A surface built largely of β-strands presents an antibody with a mixed chemical task: pair with exposed backbone, cover nonpolar side chains, and leave nearby charges with either water or a partner. This site, on the bacterial small ribosomal subunit protein uS17, sets valine, leucine and isoleucine among glutamates and arginines.

Target sequence: MRGYVVSDKMDKTIVVEVEDRVKHALYGKVLRRNKKIKAHDEENSAGIGDLVIISETRPLSATKRFRLVEIVEKAK

Starting antibody Fv: VH: QVQLQQSGAELSKPGASVKMSCKASGYNFSVYGIHWIKQRPGQGLEWIGYIVQQNQWIEYNQNFKDKATLTADKSSSTAYMELSSLTSEDSAVYYCARFLISDRYWGQGTTLTVSS VL: DIQLTQSPSSLAVSAGDNVTMSCKSSQSLLYYLKNKNFLAWYQQKPGQSPKLLIYWASNRDSGVPDRFTGSGSGTDFTLTISRVQVEDLAIYYCHQQYYGTTFGGGTKLEIK

Predicted structure:
């Protein structure tokens, strides 16, 4: 799952805004919406505005169930 | 400065295996994907797969799942590709690359010749 | 998998001509959050590694002359080279990273 980092203020934690596609049940159209996901960033490698790939992992906390997989684009 | 330095040319026999390397420098190796690309003489570019060292995330082109094995070593900042059961169809230049959207680096390529 | 189809496979022109080549994707490459297309163009001269020309479909990489123009969105993309020079002899590839990684088959540009 791919998204932009919107917060990196916590140690080893980033917040990623991802596209959440919801198919319209009656007409089959894809509806697009955003959601924010906390992800673990062990080396504090990602920063605000970076494009990243995240993946599910075992729960690391009540709200952190994802980890940073890859940085695909650096900001600025 | 970012550099990807690939191992030297290989001459192999059919049925053998070969392992080539791609040493990264100038950036944090562990969180960026290293991609591998095949180019036979006079042919186009064919994506083999990629690896991210930190989490051992690996993806393969379906056509290479039984041909290529990707590994990476953090301490040496080096990615490896092993090609098995070599045939003449494996004779090609093999590139490693780092594909950030706006910042892309290619290794110089490793030439593999498989001859009977 | 996303397929990229480039056309023409080759073309030959005179120096000073304008050329246009096409890359068509089997699926949209548009990332709606930022309205950006995951499409790049490469130039590969004989005996060399590919060189990035264009990223995000239309952004020139540093040092690329402004006679190279990328355009298009979604599934249809175009590379235009204005006032072609002899040094532009190369094969041009499109490359997508929207889902997985795919290269087009290439367009060979020759100068008469």
């Amino acid at each position: 799952m791919r998204g932009y980092v919107v917060s990196d203020k916590m140690d080893k934690t980033i917040v990623v805004e991802v596209e959440d596609r919801v198919k319209h049940a009656l007409y089959g159209k894809v509806l697009r919406r955003n959601k924010k996901i906390k992800a673990h960033d062990e080396e504090n490698s990602a920063g605000i505005g970076d494009l990243v790939i995240i993946s599910e992992t075992r729960p690391l906390s009540a709200t952190k169930r994802f980890r940073l997989v890859e940085i695909v684009e650096k900001a600025k | 400065q970012v550099q990807l330095q690939q191992s030297g040319a290989e001459l192999s026999k059919p049925g053998a295996s070969v392992k080539m390397s791609c040493k990264a420098s100038g950036y944090n190796f562990s969180v960026y994907g290293i991609h591998w690309i095949k180019q036979r003489p006079g042919q186009g570019l064919e994506w083999i797969g990629y690896i991210v060292q930190q989490n051992q995330w690996i993806e393969y082109n379906q056509n290479f799942k039984d041909k290529a094995t990707l590994t990476a070593d953090k301490s040496s900042s080096t990615a490896y590709m092993e090609l098995s059961s070599l045939t003449s169809e494996d004779s090609a230049v093999y590139y490693c690359a780092r594909f950030l959207i706006s910042d892309r680096y290619w290794g110089q390529g490793t030439t593999l010749t498989v001859s009977s | 998998d996303i397929q990229l189809t480039q056309s023409p496979s080759s073309l030959a022109v005179s120096a000073g001509d304008n050329v246009t080549m096409s890359c068509k994707s089997s699926q949209s490459l548009l990332y709606y959050l930022k309205n950006k297309n995951f499409l790049a163009w490469y130039q590969q001269k004989p005996g060399q590694s590919p060189k990035l020309l264009i990223y995000w479909a239309s952004n020139r990489d540093s040092g690329v002359p402004d006679r190279f123009t990328g355009s298009g969105s979604g599934t249809d993309f175009t590379l235009t080279i204005s006032r072609v020079q002899v040094e532009d002899l190369a094969i041009y590839y499109c490359h997508q990273q929207y889902y997985g990684t795919t290269f087009g088959g290439g367009t060979k540009l020759e100068i008469k």

The structures and every shift in binding described here come from computation, not experiment. HC and LC mark the antibody's heavy and light chains, each numbered sequentially. Each trial makes a swap in the template, the best design so far.

Problem 1. LC Leu30, in CDR-L1, has no lasting contact with the target. Is LC L30M worth pursuing for predicted binding?

Solution. Not for binding, which is predicted to stay about the same. Methionine finds no steady partner either, although neighboring LC Tyr31 gains a hydrogen bond to the backbone of target Arg2. The template keeps leucine.

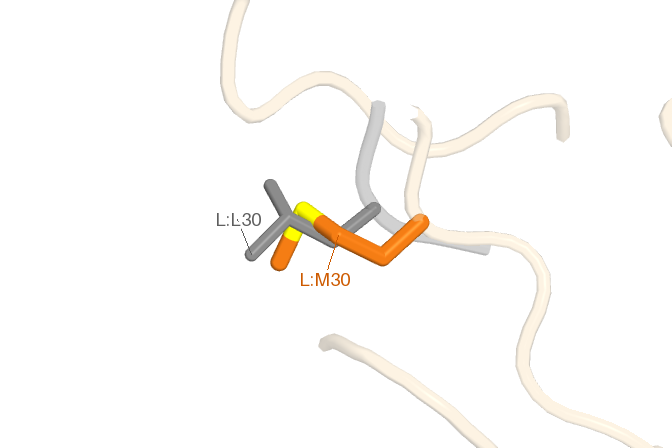
LC L30M, with the old side chain gray and the new one orange; target residues, blue in close-ups, are too distant to appear here. Throughout, dashed lines are the polar contacts of just the one model drawn; a bond that most other predictions lack is treated as absent in the text.

Problem 2. HC Ser102, in CDR-H3, hydrogen-bonds to target Glu73. Up, down or flat: predicted binding after HC S102V?

Solution. Down, and steeply, so serine stays. The variant cannot be placed reliably on the target, leaving its contacts unknown. Valine has no hydroxyl to offer the carboxylate, and its branched, nonpolar bulk may also crowd the loop.

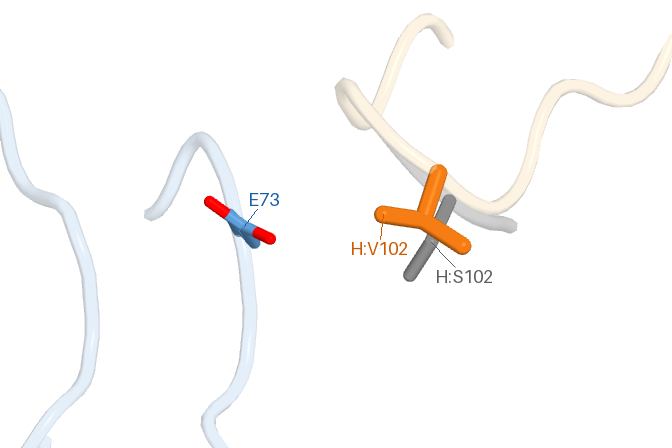
HC S102V beside target Glu73.

Problem 3. LC Tyr98, in CDR-L3, hydrogen-bonds to target Arg21 and, through its own backbone, to target Arg2. What is LC Y98S likely to do to binding?

Solution. Likely nothing, by prediction, and the template stands. Serine keeps the backbone bond, while the Arg21 bond disappears and LC Tyr31 stops leaning on Arg2. Those lost contacts appear to contribute little.

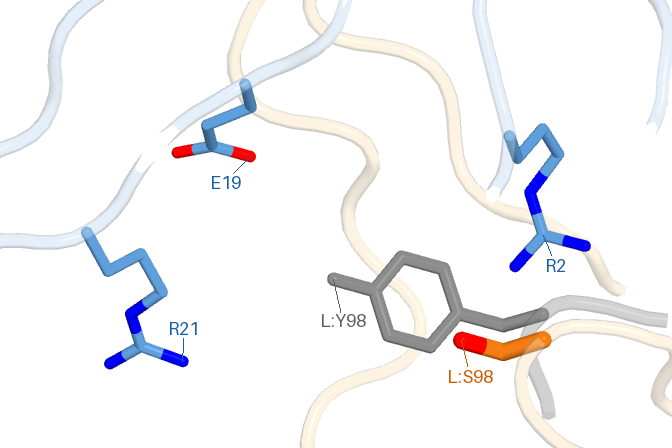
LC Y98S with target Arg2, Glu19 and Arg21.

Problem 4. HC Val31, in CDR-H1, rests against target Ser45 and Ile71 and shares a backbone-to-backbone hydrogen bond with Ile71. Is HC V31P a help, a hindrance or neither?

Solution. A help to predicted binding, and the variant becomes the template. Proline preserves valine's contacts, including the backbone bond, presumably through its carbonyl since it has no amide hydrogen. Elsewhere, HC Gln54 now lies against target Glu43 and hydrogen-bonds to it and to Ser45. Proline's ring restricts the backbone and may hold the loop in a shape suited to the strand; the new Gln54 contacts may also contribute.

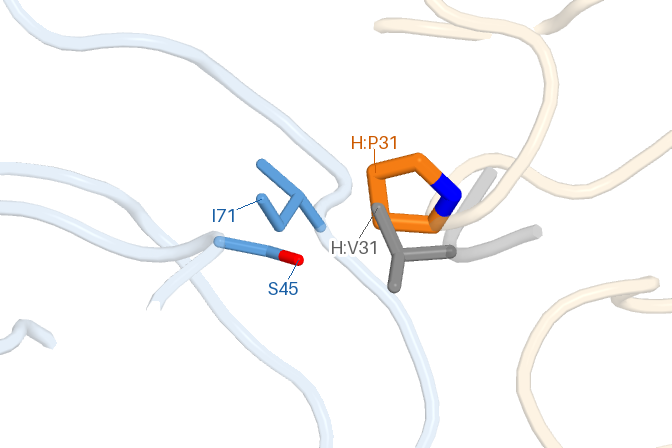
HC V31P with target Ser45 and Ile71.

Problem 5. HC Ser30, next along the same loop, hydrogen-bonds to target Glu43. Would replacing the template with the HC S30T variant improve binding?

Solution. No, the predicted change is lateral, and serine remains. Threonine only grazes Glu43, while HC Asn55 settles against target Val69. The serine's bond seems dispensable, unless the new packing offsets its loss.

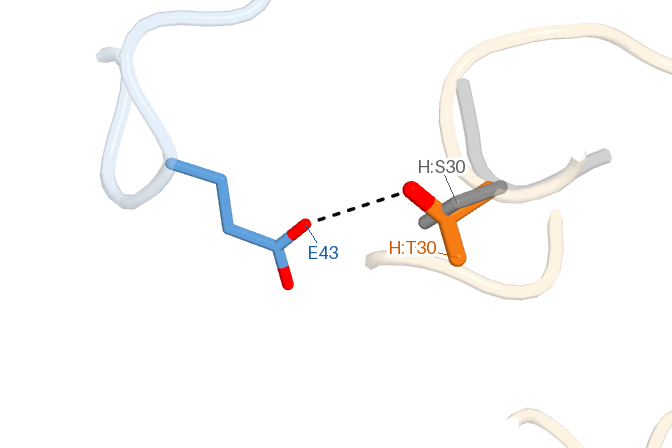
HC S30T beside target Glu43.

Problem 6. LC Tyr32, in CDR-L1, lies against target Glu19 and Arg32. Is the effect of LC Y32Q on predicted affinity positive, negative or null?

Solution. Essentially null, so the swap is dropped. Glutamine merely brushes target Glu19, Arg21 and Arg32. Giving up the ring's packing at no clear cost suggests that it supplies little grip.

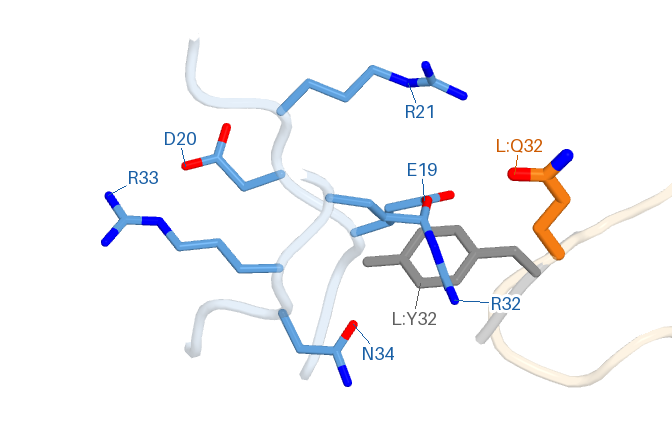
LC Y32Q among target residues including Glu19, Arg21 and Arg32.

Problem 7. In the current template, LC Tyr31 of CDR-L1 leans on target Tyr4. Does LC Y31L merit pursuit for binding?

Solution. Not for binding; the prediction hardly moves, and tyrosine stays. Leucine makes only glancing contact with target Arg2, Tyr4, Glu19 and Leu51. However, LC Leu33 now meets Tyr4, and the backbone of LC Tyr32 hydrogen-bonds to Glu19, so the neighbors may compensate.

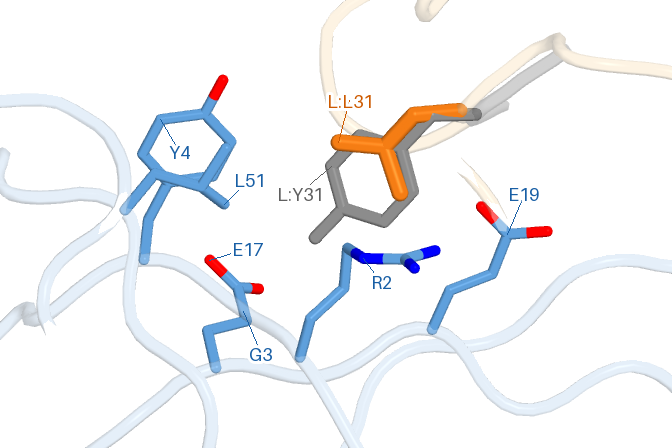
LC Y31L with target residues including Arg2, Tyr4, Glu19 and Leu51.

Problem 8. LC Leu33, also in CDR-L1, sits against target Asn34. Does binding go up, go down or stay flat after LC L33H?

Solution. Flat, as computed, and the template is unchanged. Histidine hydrogen-bonds to Asn34 in place of the packing. Polar groups must give up water to pair with each other, which may explain the even trade.

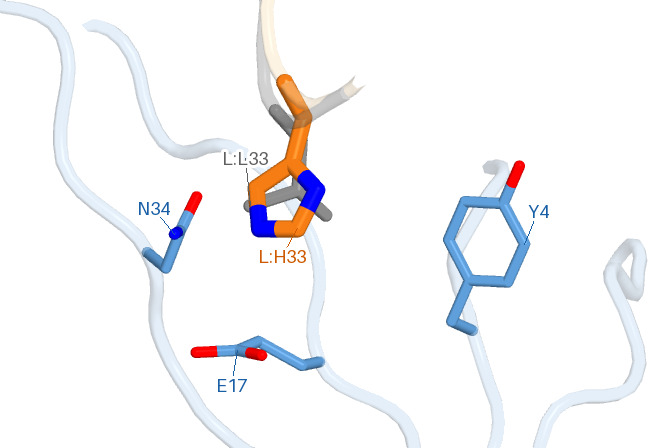
LC L33H with target Tyr4, Glu17 and Asn34.

Problem 9. LC Lys34, in the same loop, touches target Tyr4. What should we expect LC K34G to do to binding?

Solution. Probably nothing: modelled binding is about level, and lysine is retained. Glycine scarcely reaches Tyr4, but LC Tyr31 gains a hydrogen bond to the backbone of target Arg2 and contact with target Leu51, while HC Asn55 meets target Val69. Either lysine matters little or these adjustments cover for it.

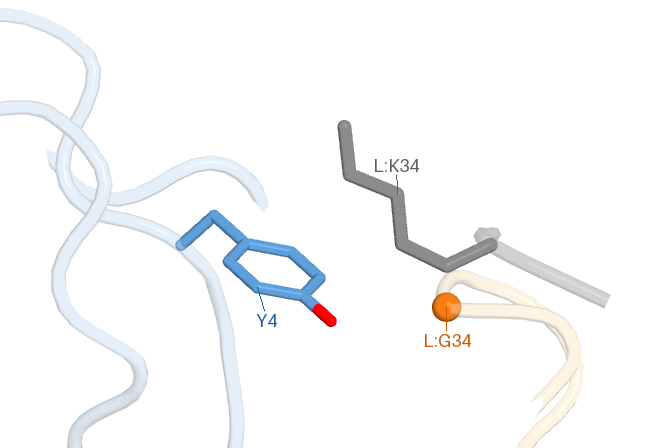
LC K34G beside target Tyr4.

Problem 10. HC Leu100, in CDR-H3, nestles against target Val72. What is the verdict on HC L100F: help, hindrance or neither?

Solution. A hindrance to predicted binding, so leucine stays. Phenylalanine still contacts Val72. The backbone of HC Gly33 gains a hydrogen bond to target Glu70, and HC Ser30 loses its bond to target Glu43. These contacts do not clearly explain the decline; perhaps the larger, rigid ring shifts how the heavy chain sits.

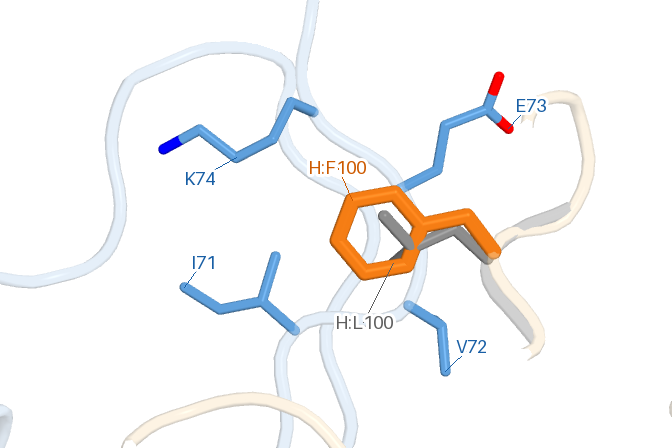
HC L100F with target Ile71, Val72, Glu73 and Lys74.

Problem 11. LC Tyr32 rests its ring on target Glu19 and Arg32. Would the LC Y32H variant improve on the template?

Solution. No, it is a sideways move in predicted binding and is not adopted. Histidine's smaller ring keeps contact with Arg32 but not Glu19. As with glutamine, the result suggests that tyrosine's full footprint is unnecessary.

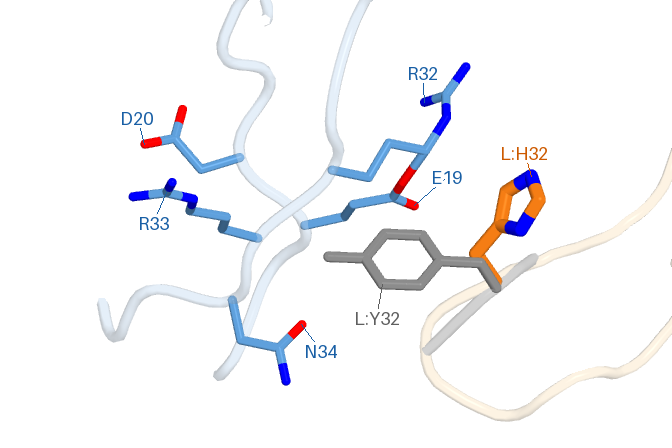
LC Y32H with target residues including Glu19 and Arg32.

Problem 12. LC Y32N puts a short amide in place of that same ring against target Glu19 and Arg32. Is its effect on computed affinity positive, negative or null?

Solution. Null, or nearly so, and tyrosine remains. Asparagine just skims Glu19. With glutamine, histidine and asparagine all tolerated, this position probably bears little of the load.

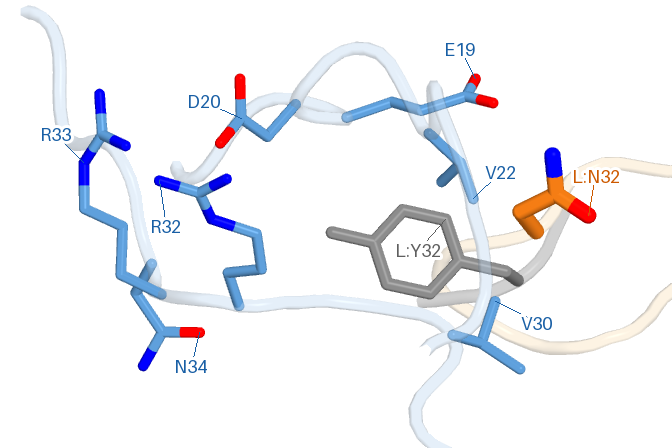
LC Y32N with target residues including Glu19, Asp20 and Arg32.

Problem 13. LC L33D introduces a negative charge where leucine meets target Asn34. Is this variant worth pursuing?

Solution. Not for binding, which is predicted to hold steady, so leucine is kept. Aspartate hydrogen-bonds to Asn34, as histidine does. A polar partner for this amide again seems worth about as much as nonpolar packing.

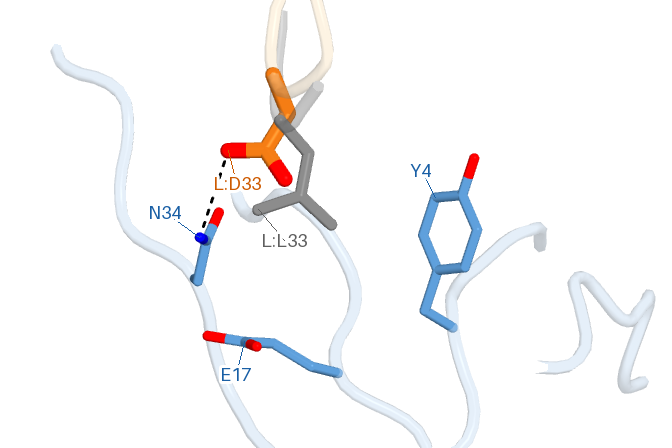
LC L33D with target Tyr4, Glu17 and Asn34.

Problem 14. HC Asn55, in CDR-H2, hydrogen-bonds to the backbone of target Leu68 and Val69. Up, down or flat: binding after HC N55A?

Solution. Up, by prediction, and the swap joins HC V31P in the template. Alanine fits against Val69, and its backbone hydrogen-bonds to target Arg67. Meanwhile, HC Ser30 and HC Gln54 lose their hydrogen bonds to target Glu43. A methyl group may sit more comfortably beside valine and cost less to bury than an amide. Tallying hydrogen bonds alone would mislead here.

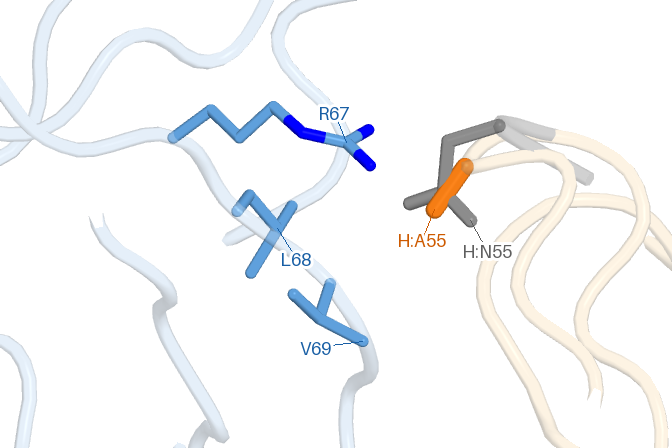
HC N55A with target Arg67, Leu68 and Val69.

Problem 15. In this template, LC Leu33 touches target Glu19 and Asn34. What is LC L33F likely to do to binding?

Solution. Likely nothing; the prediction is about the same, and the template stands. Phenylalanine spreads across target Glu19, Arg32, Arg33 and Asn34. Its backbone and that of LC Tyr32 hydrogen-bond to Glu19, which LC Tyr31 also now touches, and LC Trp56 reaches target Leu51. The added contacts leave the level result unexplained, though covering such a polar patch may simply earn little.

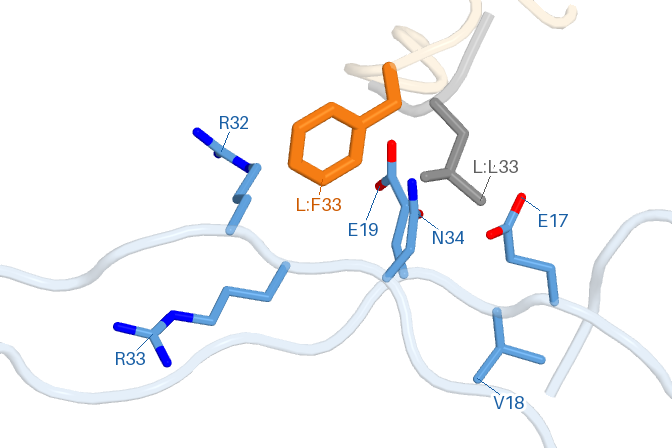
LC L33F with target residues including Glu19, Arg32, Arg33 and Asn34.

The best design overall carries HC V31P/N55A with the original light chain. It is predicted to bind far better than the start, and its modelled interface has moderate confidence.

Final sequence: VH: QVQLQQSGAELSKPGASVKMSCKASGYNFSPYGIHWIKQRPGQGLEWIGYIVQQAQWIEYNQNFKDKATLTADKSSSTAYMELSSLTSEDSAVYYCARFLISDRYWGQGTTLTVSS VL: DIQLTQSPSSLAVSAGDNVTMSCKSSQSLLYYLKNKNFLAWYQQKPGQSPKLLIYWASNRDSGVPDRFTGSGSGTDFTLTISRVQVEDLAIYYCHQQYYGTTFGGGTKLEIK

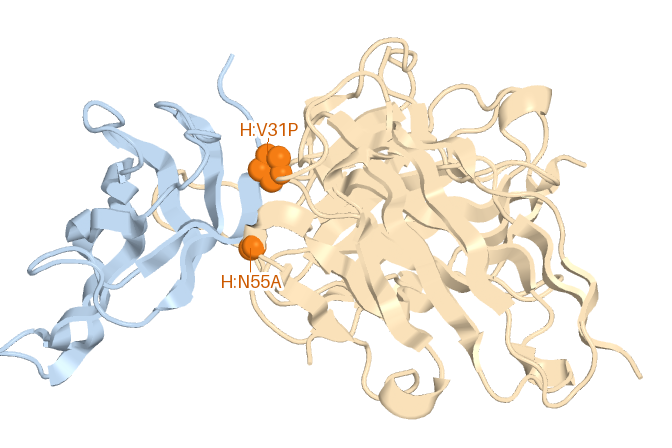
The whole final complex, with the target pale blue, the antibody pale orange and the HC V31P/N55A side chains as orange spheres.

The predictions favor a binder whose heavy chain fits closely along target Arg67 to Glu73. They prefer proline at HC 31, beside target Ile71, and a small nonpolar residue at HC 55, beside target Val69. They also favor keeping a small hydrogen-bond donor at HC 102 for target Glu73 and an aliphatic leucine at HC 100 for target Val72.

Other contacts persist but go untested: HC Ile101 pairs backbones with target Val72, HC Tyr50 hydrogen-bonds to target Glu70, HC Trp57 covers target Ser55 and Val69, and HC Lys74 forms a salt bridge with target Glu43.

The light-chain positions tried accept varied side chains, and extra contacts there bring no clear predicted gain. The swaps the predictions advise against are both in CDR-H3: valine in place of the serine facing the glutamate, and a bulky phenylalanine in place of the leucine.